# Substitutions in a minibinder against a CYTH domain-containing protein

Our target was a CYTH domain-containing protein from unclassified Bacillota.

Target sequence: MQSNIEIEAKVLLTKEEYQTLLKYLHLERYKKIEQVNHYVDTPNRELKDNDIALRIRETNDFILTLKTPLSEGLLEKNQNITWREYADLEDKGVFPKGDIKNFLEICGFNTMNFKILASLKTNRIELELDEGLLCLDENFYGKNNEITDYELEIESNSMEKAEELATKILKEIGVNKFKFNTHSKQSRAIDALK

Starting binder sequence: NDDLELSIGLTVRELRGFMQYLFDKFVESLERYEESDDPEERARAEKKIEFISGVLDGLQAHWREQVGEPDEFIDRLMREHNRLYRGFR

The predicted pose of the binder on its target:
Amino acid sequence: MQSNIEIEAKVLLTKEEYQTLLKYLHLERYKKIEQVNHYVDTPNRELKDNDIALRIRETNDFILTLKTPLSEGLLEKNQNITWREYADLEDKGVFPKGDIKNFLEICGFNTMNFKILASLKTNRIELELDEGLLCLDENFYGKNNEITDYELEIESNSMEKAEELATKILKEIGVNKFKFNTHSKQSRAIDALK
Amino acid sequence: NDDLELSIGLTVRELRGFMQYLFDKFVESLERYEESDDPEERARAEKKIEFISGVLDGLQAHWREQVGEPDEFIDRLMREHNRLYRGFR
Repeated sequence: MQSNIEIEAKVLLTKEEYQTLLKYLHLERYKKIEQVNHYVDTPNRELKDNDIALRIRETNDFILTLKTPLSEGLLEKNQNITWREYADLEDKGVFPKGDIKNFLEICGFNTMNFKILASLKTNRIELELDEGLLCLDENFYGKNNEITDYELEIESNSMEKAEELATKILKEIGVNKFKFNTHSKQSRAIDALK
Repeated sequence: NDDLELSIGLTVRELRGFMQYLFDKFVESLERYEESDDPEERARAEKKIEFISGVLDGLQAHWREQVGEPDEFIDRLMREHNRLYRGFR
């Protein structure tokens, strides 16, 4: 199981702001990473109530990801799973075996109650910076992928650095009024289906 | 060894960090329970207190089973947890 500590600042963008950033950073012809995130919780959101996030990220492969909070940032644990394991969860409610399952059960969660509650498609552009990683996301979700939004994410060694870098980049394109987003992609996708 | 990986896929460093986070949330929930006059808020806080306490007990048990040696950080954290939890009950 692969792990890292994730510290990131997020800003929702208008379509115009997204397009302006693409041009400013010369990213129009960058390879887009197409991914679908399948968000997993109990119907009553028991993982969310404990600040735990669980998803299966689909690209050419399937990656089960657990995010749990630390004092600063999120502990991210990744487990490669097969298409069959993904399909068994979706169709039969069978959660993939492994370290993530074991961890959640030690925490007292009944993994037989876990379901895919929503999915979100992302076209992502990644840009490595000297001080972190920039992700520029075009997201599609809701009942027929009817909702589109755009998000800037900056990952760095501290929240202060992540926020400083995001602020610098947004100011350089003339965006001086913005909020750091605390409403996760997972919550937005699930809420859109209510 | 802080980088030693346990069978649940966490390193010792990650386990300590997660347990510290849980302990902080346990204390927050105790404060909400003690300070609130709303029976529903108190019931939600109590449920969270019991849940977090159970997770901390399970993680400590997992540590003991896997490592077999005391950890000063975990022992200190669990002694304080046990003291507060006993007073809550």

Every structure and outcome here was predicted by computer, and none was tested at the bench.

## Gly17 to Gln

The first candidate changed the binder's Gly17, in helix 1, to Gln. The glycine only grazed target Leu70. The predicted grip on the target tightened greatly, and this became the reference, the design that later candidates were built on and judged against until another beat it. Gln17 rested against Leu70 and formed a backbone-to-backbone hydrogen bond with target Ser71, while binder Phe18 also reached Leu70. The added side chain probably helped seat this target loop.

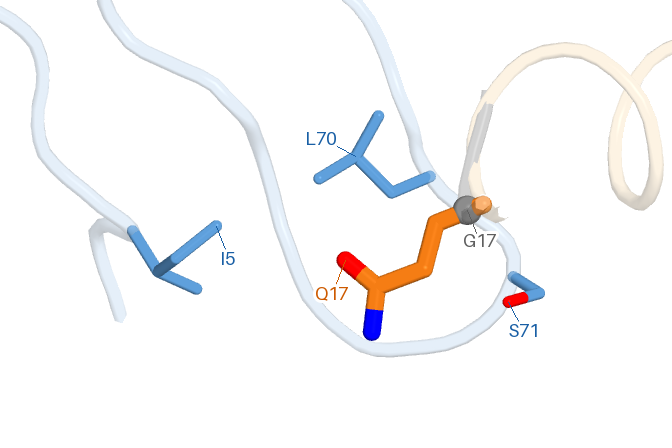
Gly17 to Gln, with the old residue gray, the new one orange, and target Ile5, Leu70 and Ser71 blue. The close-ups each come from a single predicted structure, whose polar contacts are dashed; the text goes by what most predictions agree on, which may be fewer bonds.

## Ile8 to Glu, Lys25 to His, His62 to Phe

Binder Ile8, in a loop, lay against target Asn102, Phe103 and Ile106. Lys25 in helix 1 brushed target Asp51, and His62 in helix 2 met Ile106. With these substitutions, the modelled binder held the target far less firmly. Positions 25 and 62 kept their contacts, but Glu8 gave up both hydrophobic partners and, though hydrogen-bonded to Asn102, sat near the target's negative Asp99. I suspected the glutamate, but it was never tested alone.

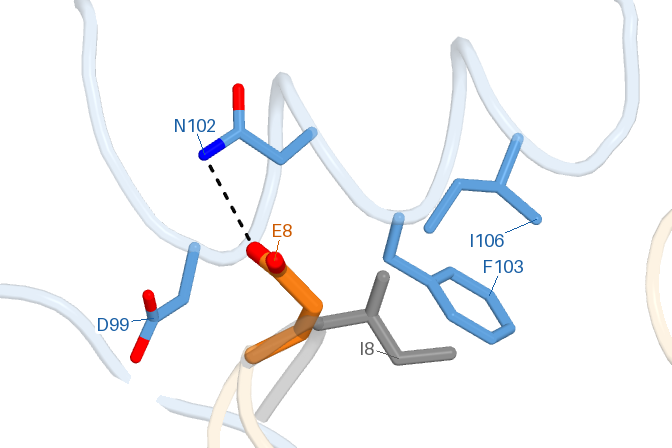
Ile8 to Glu beside target Asp99, Asn102, Phe103 and Ile106.

## Phe18 to Tyr

In helix 1, binder Phe18 nestled among target Thr68, Leu70, Phe103 and Cys107. Phe18 to Tyr was a gain for predicted binding, and the reference now carried both Gln17 and Tyr18. The tyrosine kept these partners except Cys107 and showed no new hydrogen bond to the target, so the contacts left the gain unexplained.

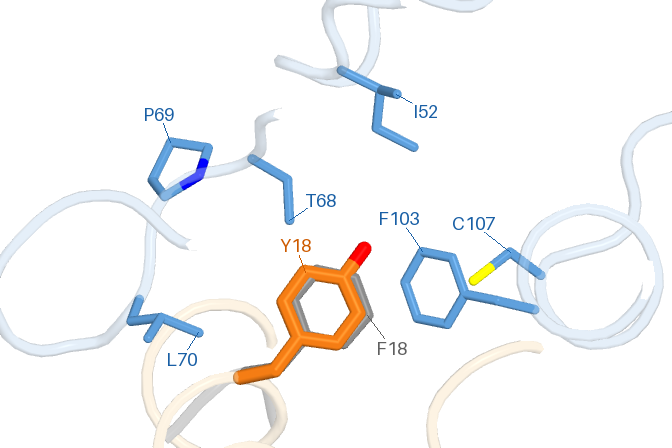
Phe18 to Tyr among target Thr68, Leu70, Phe103 and Cys107.

## Glu5 to Leu, Leu10 to Gly, Phe51 to Leu

In the binder's loop, Glu5 sat near the like charge of target Asp99, and Leu10 touched target Leu75 and Phe103. Phe51, in helix 2, met target Asn50 and Phe109. With all three replaced, computed binding fell steeply. Leu5 had no lasting contact, Gly10 and Leu51 hardly reached the target, and binder Gly9 and Glu14 lost their bonds to target Lys77. These losses probably outweighed any relief from charge repulsion.

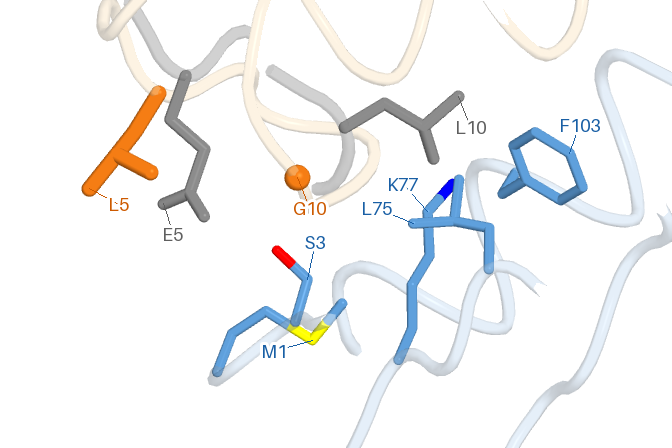
Leu10 to Gly and Glu5 to Leu, with target Leu75, Lys77 and Phe103.

## Tyr21 to Gln

Binder Tyr21, in helix 1, hydrogen-bonded to target Asp51 and lay across it, Pro69 and Leu70. From the prediction, I'd call Tyr21 to Gln a heavy loser for binding. Gln21 touched Pro69 and hydrogen-bonded to the backbone of Pro69 and Leu70, and binder Lys25 gained a salt bridge to Asp51. But binder Gln17 and Gln20 let go of target Ser71. The new polar contacts apparently could not replace the ring's broad coverage.

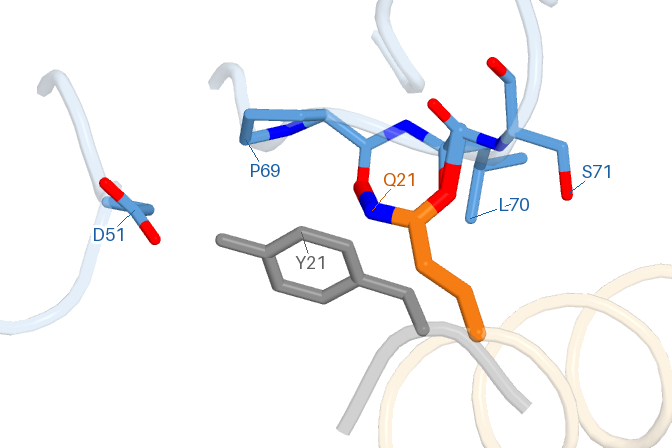
Tyr21 to Gln near target Asp51, Pro69, Leu70 and Ser71.

## Tyr21 to Arg

What about a positive charge in place of the tyrosine that bonded to target Asp51? The prediction marked Tyr21 to Arg as affinity-reducing. Arg21 did form a salt bridge with Asp51, as did binder Lys25, and it still touched target Pro69 and Leu70. A flexible, charged chain may simply have fitted this surface less well than a rigid ring.

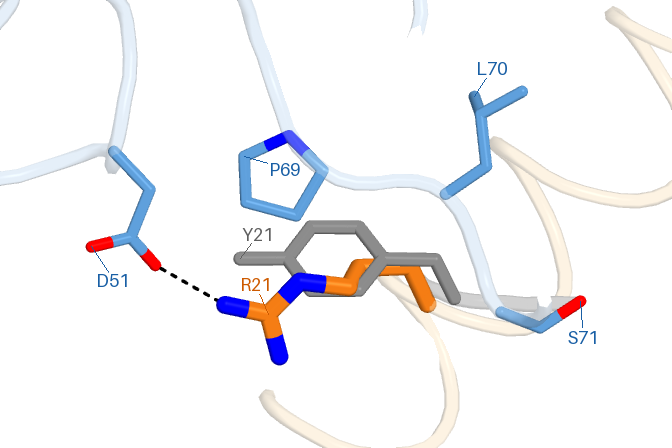
Tyr21 to Arg near target Asp51, Pro69, Leu70 and Ser71.

## Ile8 to Gln, Gln17 to Ile, Val55 to Asn

Binder Ile8 touched target Asn102, Phe103 and Ile106, Gln17 engaged target Leu70 and Ser71, and Val55 in helix 2 met target Cys107. This candidate's modelled grip loosened sharply. Gln8 retained only Phe103, Ile17 kept Leu70 without the Ser71 bond, and Asn55 stayed against Cys107. Thinner contact in two places was a plausible cause, though I could not apportion the blame.

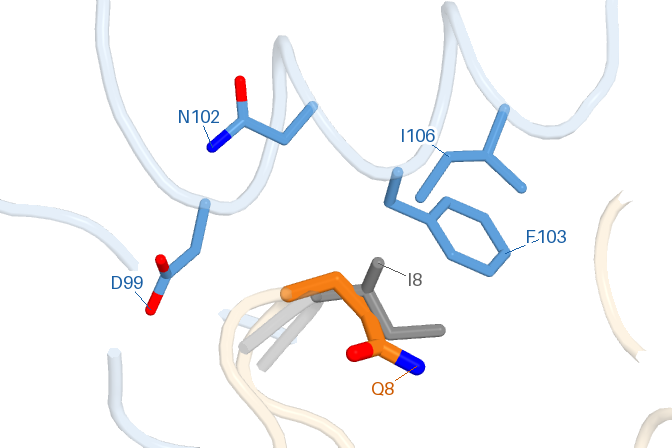
Ile8 to Gln beside target Asp99, Asn102, Phe103 and Ile106.

## Tyr21 to Val

Here a small hydrophobic residue replaced binder Tyr21, which spanned target Asp51, Pro69 and Leu70. With Tyr21 to Val, the binder was predicted to hold the target less firmly. Val21 reached only Leu70, and binder Lys25 again paired with Asp51. That fitted a preference for the large ring, although the contacts did not explain why valine cost less than glutamine.

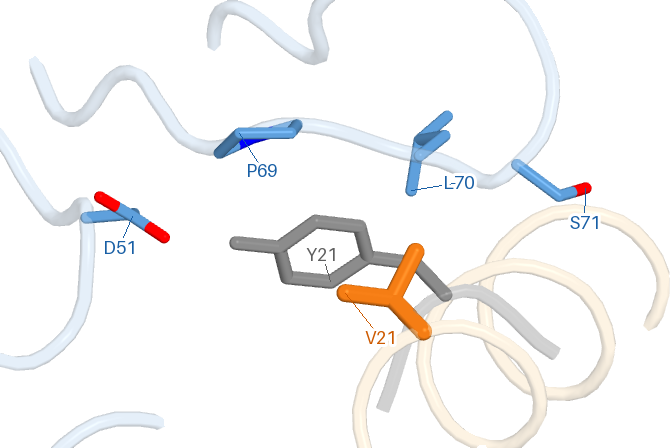
Tyr21 to Val near target Asp51, Pro69, Leu70 and Ser71.

## Leu59 to Ile

Binder Leu59, in helix 2, leaned on target Ile106. With its isomer isoleucine in place, predicted binding stayed about level, and the reference kept leucine. Ile59 only skimmed Ile106, and binder Glu14 lost its hydrogen bond to target Ser3, suggesting that neither contact was decisive.

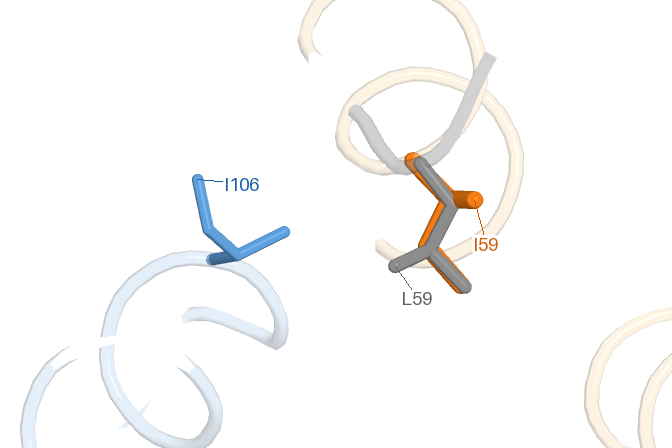
Leu59 to Ile next to target Ile106.

## Leu10 to Glu

Back in the binder's loop, Leu10 sat against target Leu75 and Phe103. I'd call Leu10 to Glu a major loser for computed binding. Glu10 touched Phe103 and target Lys77 but left Leu75 and formed no salt bridge. Helix 1 also shed contacts with target Leu70 and Ser71. The likely trouble was an unpaired charge on a hydrophobic patch.

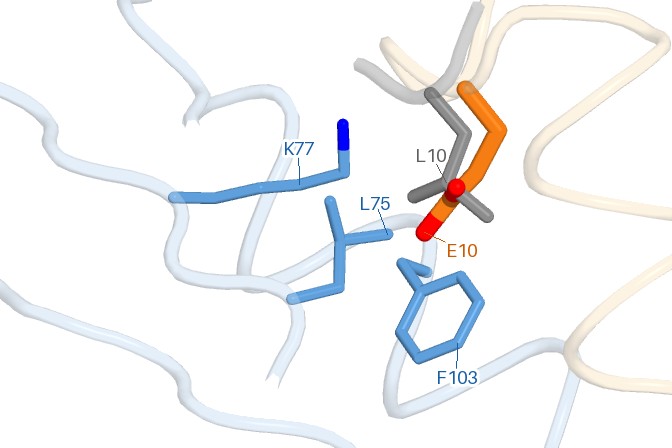
Leu10 to Glu with target Leu75, Lys77 and Phe103.

## Leu10 to Gln, Glu14 to Ser, Tyr18 to Phe

Binder Glu14, in helix 1, formed a salt bridge with target Lys77, hydrogen-bonded to target Ser3 and shared target Leu75 with binder Leu10. Both Leu10 and Tyr18 touched target Phe103. The computed verdict on this trio was strongly affinity-reducing. Gln10 traded its hydrophobic contacts for a hydrogen bond to Lys77, Ser14 kept only Leu75, and Phe18 lacked tyrosine's contact with target Leu70. Each substitution could have contributed.

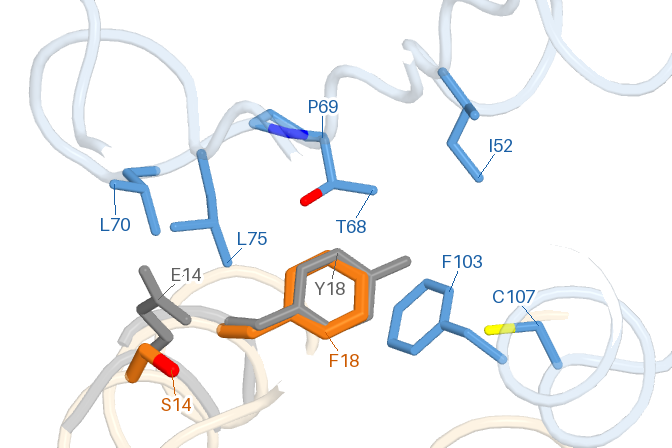
Tyr18 to Phe and Glu14 to Ser, with target Thr68, Leu70, Leu75 and Phe103.

## Glu14 to Gly

This candidate removed just the side chain of binder Glu14, the partner of target Ser3, Leu75 and Lys77. Its predicted grip slackened dramatically. Gly14 lost all those contacts and merely brushed target Leu70. The missing salt bridge and packing probably mattered, and glycine also tends to destabilize helices.

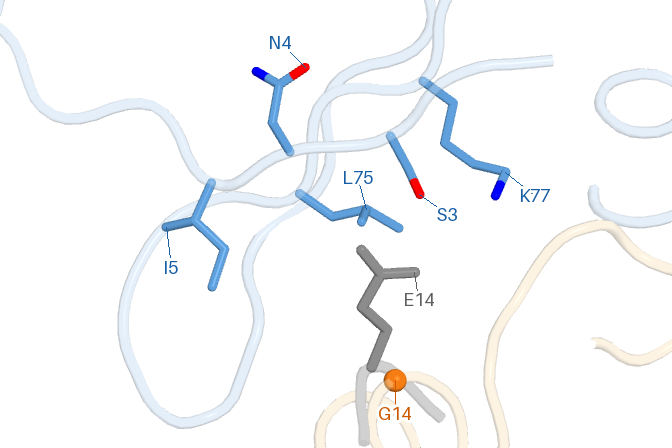
Glu14 to Gly with target Ser3, Leu75 and Lys77.

## Tyr18 to Trp

Binder Tyr18 lay among target Thr68, Leu70 and Phe103. With tryptophan there, the binder held the target much less firmly in the model. Trp18 kept Thr68 and Phe103 but lost Leu70, while binder Ile8 and Leu10 came away from target Asn102 and Leu75, respectively. Perhaps the bulkier double ring disturbed the fit around it.

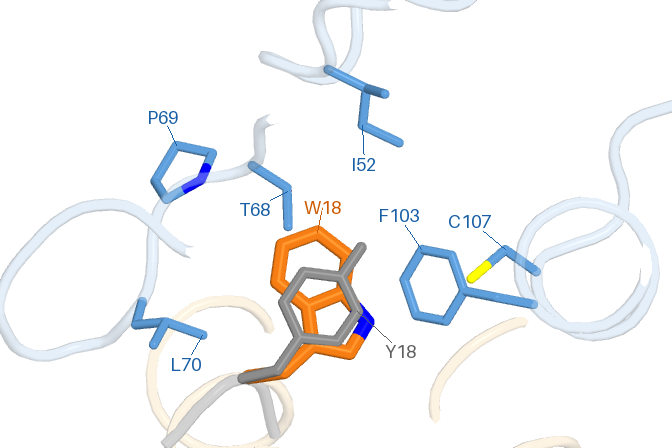
Tyr18 to Trp among target Thr68, Leu70, Phe103 and Cys107.

## Leu10 to Ala, Gln17 to Leu, Tyr18 to His

Binder Leu10 covered target Leu75 and Phe103, Gln17 held target Leu70 and Ser71, and Tyr18 met target Thr68, Leu70 and Phe103. Together, the substitutions were a large loss for predicted binding. Ala10 scarcely reached target Lys77, Leu17 kept Leu70 without the Ser71 bond, and His18 exchanged its packing for a hydrogen bond to the backbone of target Pro69. Lost hydrophobic contact seemed the likeliest explanation.

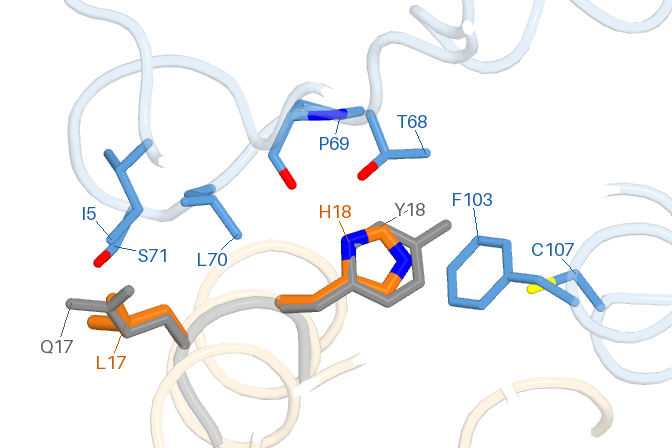
Tyr18 to His and Gln17 to Leu, with target Thr68, Pro69, Leu70, Ser71 and Phe103.

## Glu14 to Asn

Next, a shorter, neutral amide replaced binder Glu14 opposite target Ser3, Leu75 and Lys77. With Glu14 to Asn in place, expected binding plunged. Asn14 made only glancing contact with target Ile5, Leu70 and Leu75. Polarity alone seemed insufficient without glutamate's reach and charge.

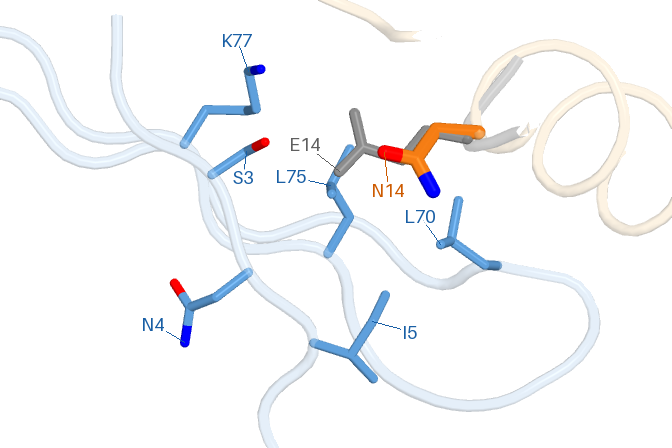
Glu14 to Asn with target Ser3, Ile5, Leu70, Leu75 and Lys77.

## Gly9 to Gln, Glu14 to Asp, Lys25 to Arg

The binder held target Lys77 through a backbone hydrogen bond from loop residue Gly9 and the salt bridge from Glu14, while Lys25 grazed target Asp51. I'd call this combination a big loser for modelled binding. Asp14 preserved the salt bridge, but Gln9 and Arg25 had no stable contacts, and the binder shifted on the target. Its Ile8 left target Phe103, and its Leu10 left target Leu75. Keeping the charge did not suffice here, though losing the flexible glycine may have mattered as much as shortening the acid.

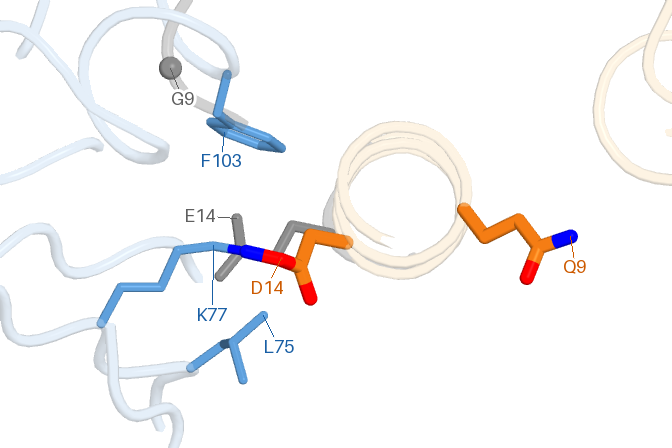
Glu14 to Asp and Gly9 to Gln, the old binder overlaid on the new pose, with target Leu75, Lys77 and Phe103.

## Val55 to Ala, Gly58 to Asn, Trp63 to Tyr

Along binder helix 2, Val55 met target Cys107, Gly58 hardly reached target Ile106, and Trp63 had no consistent target contact. The prediction labelled this set affinity-enhancing, and all three substitutions entered the reference. Asn58 settled against Ile106 and hydrogen-bonded to its backbone, Ala55 kept Cys107, and Tyr63 still lacked a steady partner. Binder Tyr18 also gained Cys107, and binder Phe51 gained target Gly108. Asn58 offered a tempting explanation, but no candidate isolated it.

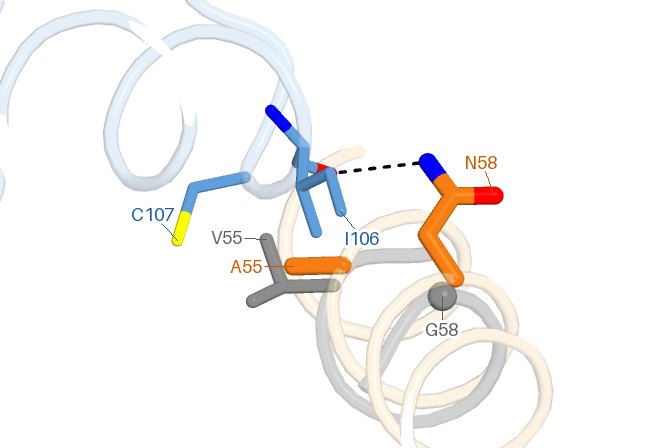
Val55 to Ala and Gly58 to Asn beside target Ile106 and Cys107.

## Glu5 to Gln

Binder Glu5, in the loop, placed its negative charge near target Asp99. With glutamine there, the predicted grip neither tightened nor loosened appreciably, so the reference kept Glu5. Gln5 only brushed target Met1 and Asp99, suggesting that the repulsion had cost little.

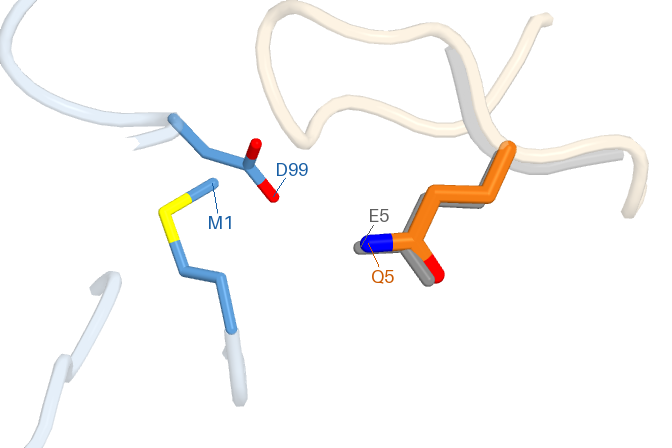
Glu5 to Gln near target Met1 and Asp99.

## The resulting design and what the target favored

The best design overall carried Gly17 to Gln, Phe18 to Tyr, Val55 to Ala, Gly58 to Asn and Trp63 to Tyr. It ranked far above the start in predicted binding, with a confidently modelled interface.

Final binder sequence: NDDLELSIGLTVRELRQYMQYLFDKFVESLERYEESDDPEERARAEKKIEFISGALDNLQAHYREQVGEPDEFIDRLMREHNRLYRGFR

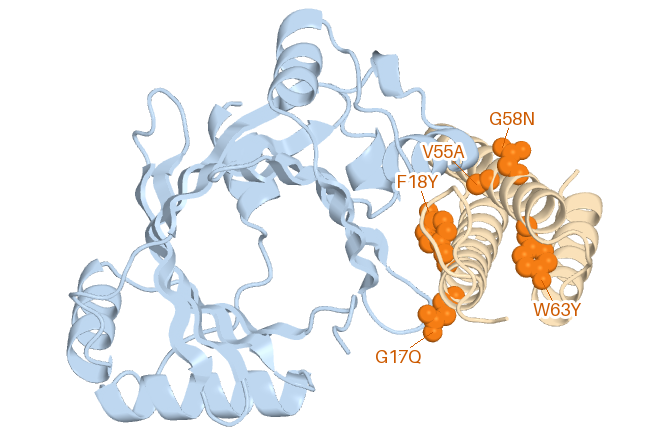
The whole final complex, with the target pale blue, the binder pale orange and side chains that differ from the start as orange spheres.

So what did this target want? In the binder's loop, the predictions favored hydrophobic Ile8 and Leu10 over target Leu75, Phe103 and Ile106, with Gly9 bonding to target Lys77. Of these, only Leu10 was tested alone. In helix 1, they favored a long acid, Glu14, opposite target Lys77, and Gln17 along target Leu70 and Ser71. They also favored two tyrosines, Tyr18 among target Thr68, Leu70 and Phe103, and Tyr21 across target Asp51 and Pro69.

In helix 2, the preferred arrangement put aromatic Phe51 on target Phe109, small Ala55 on target Cys107 and hydrogen-bonding Asn58 at target Ile106, although that evidence came from combined substitutions. Binder positions 5 and 59 tolerated conservative changes.

The predictions argued against polar or tiny residues on the hydrophobic patch, short neutral residues at binder position 14, tryptophan at 18, and giving up the ring at 21, even in exchange for a new hydrogen bond or salt bridge.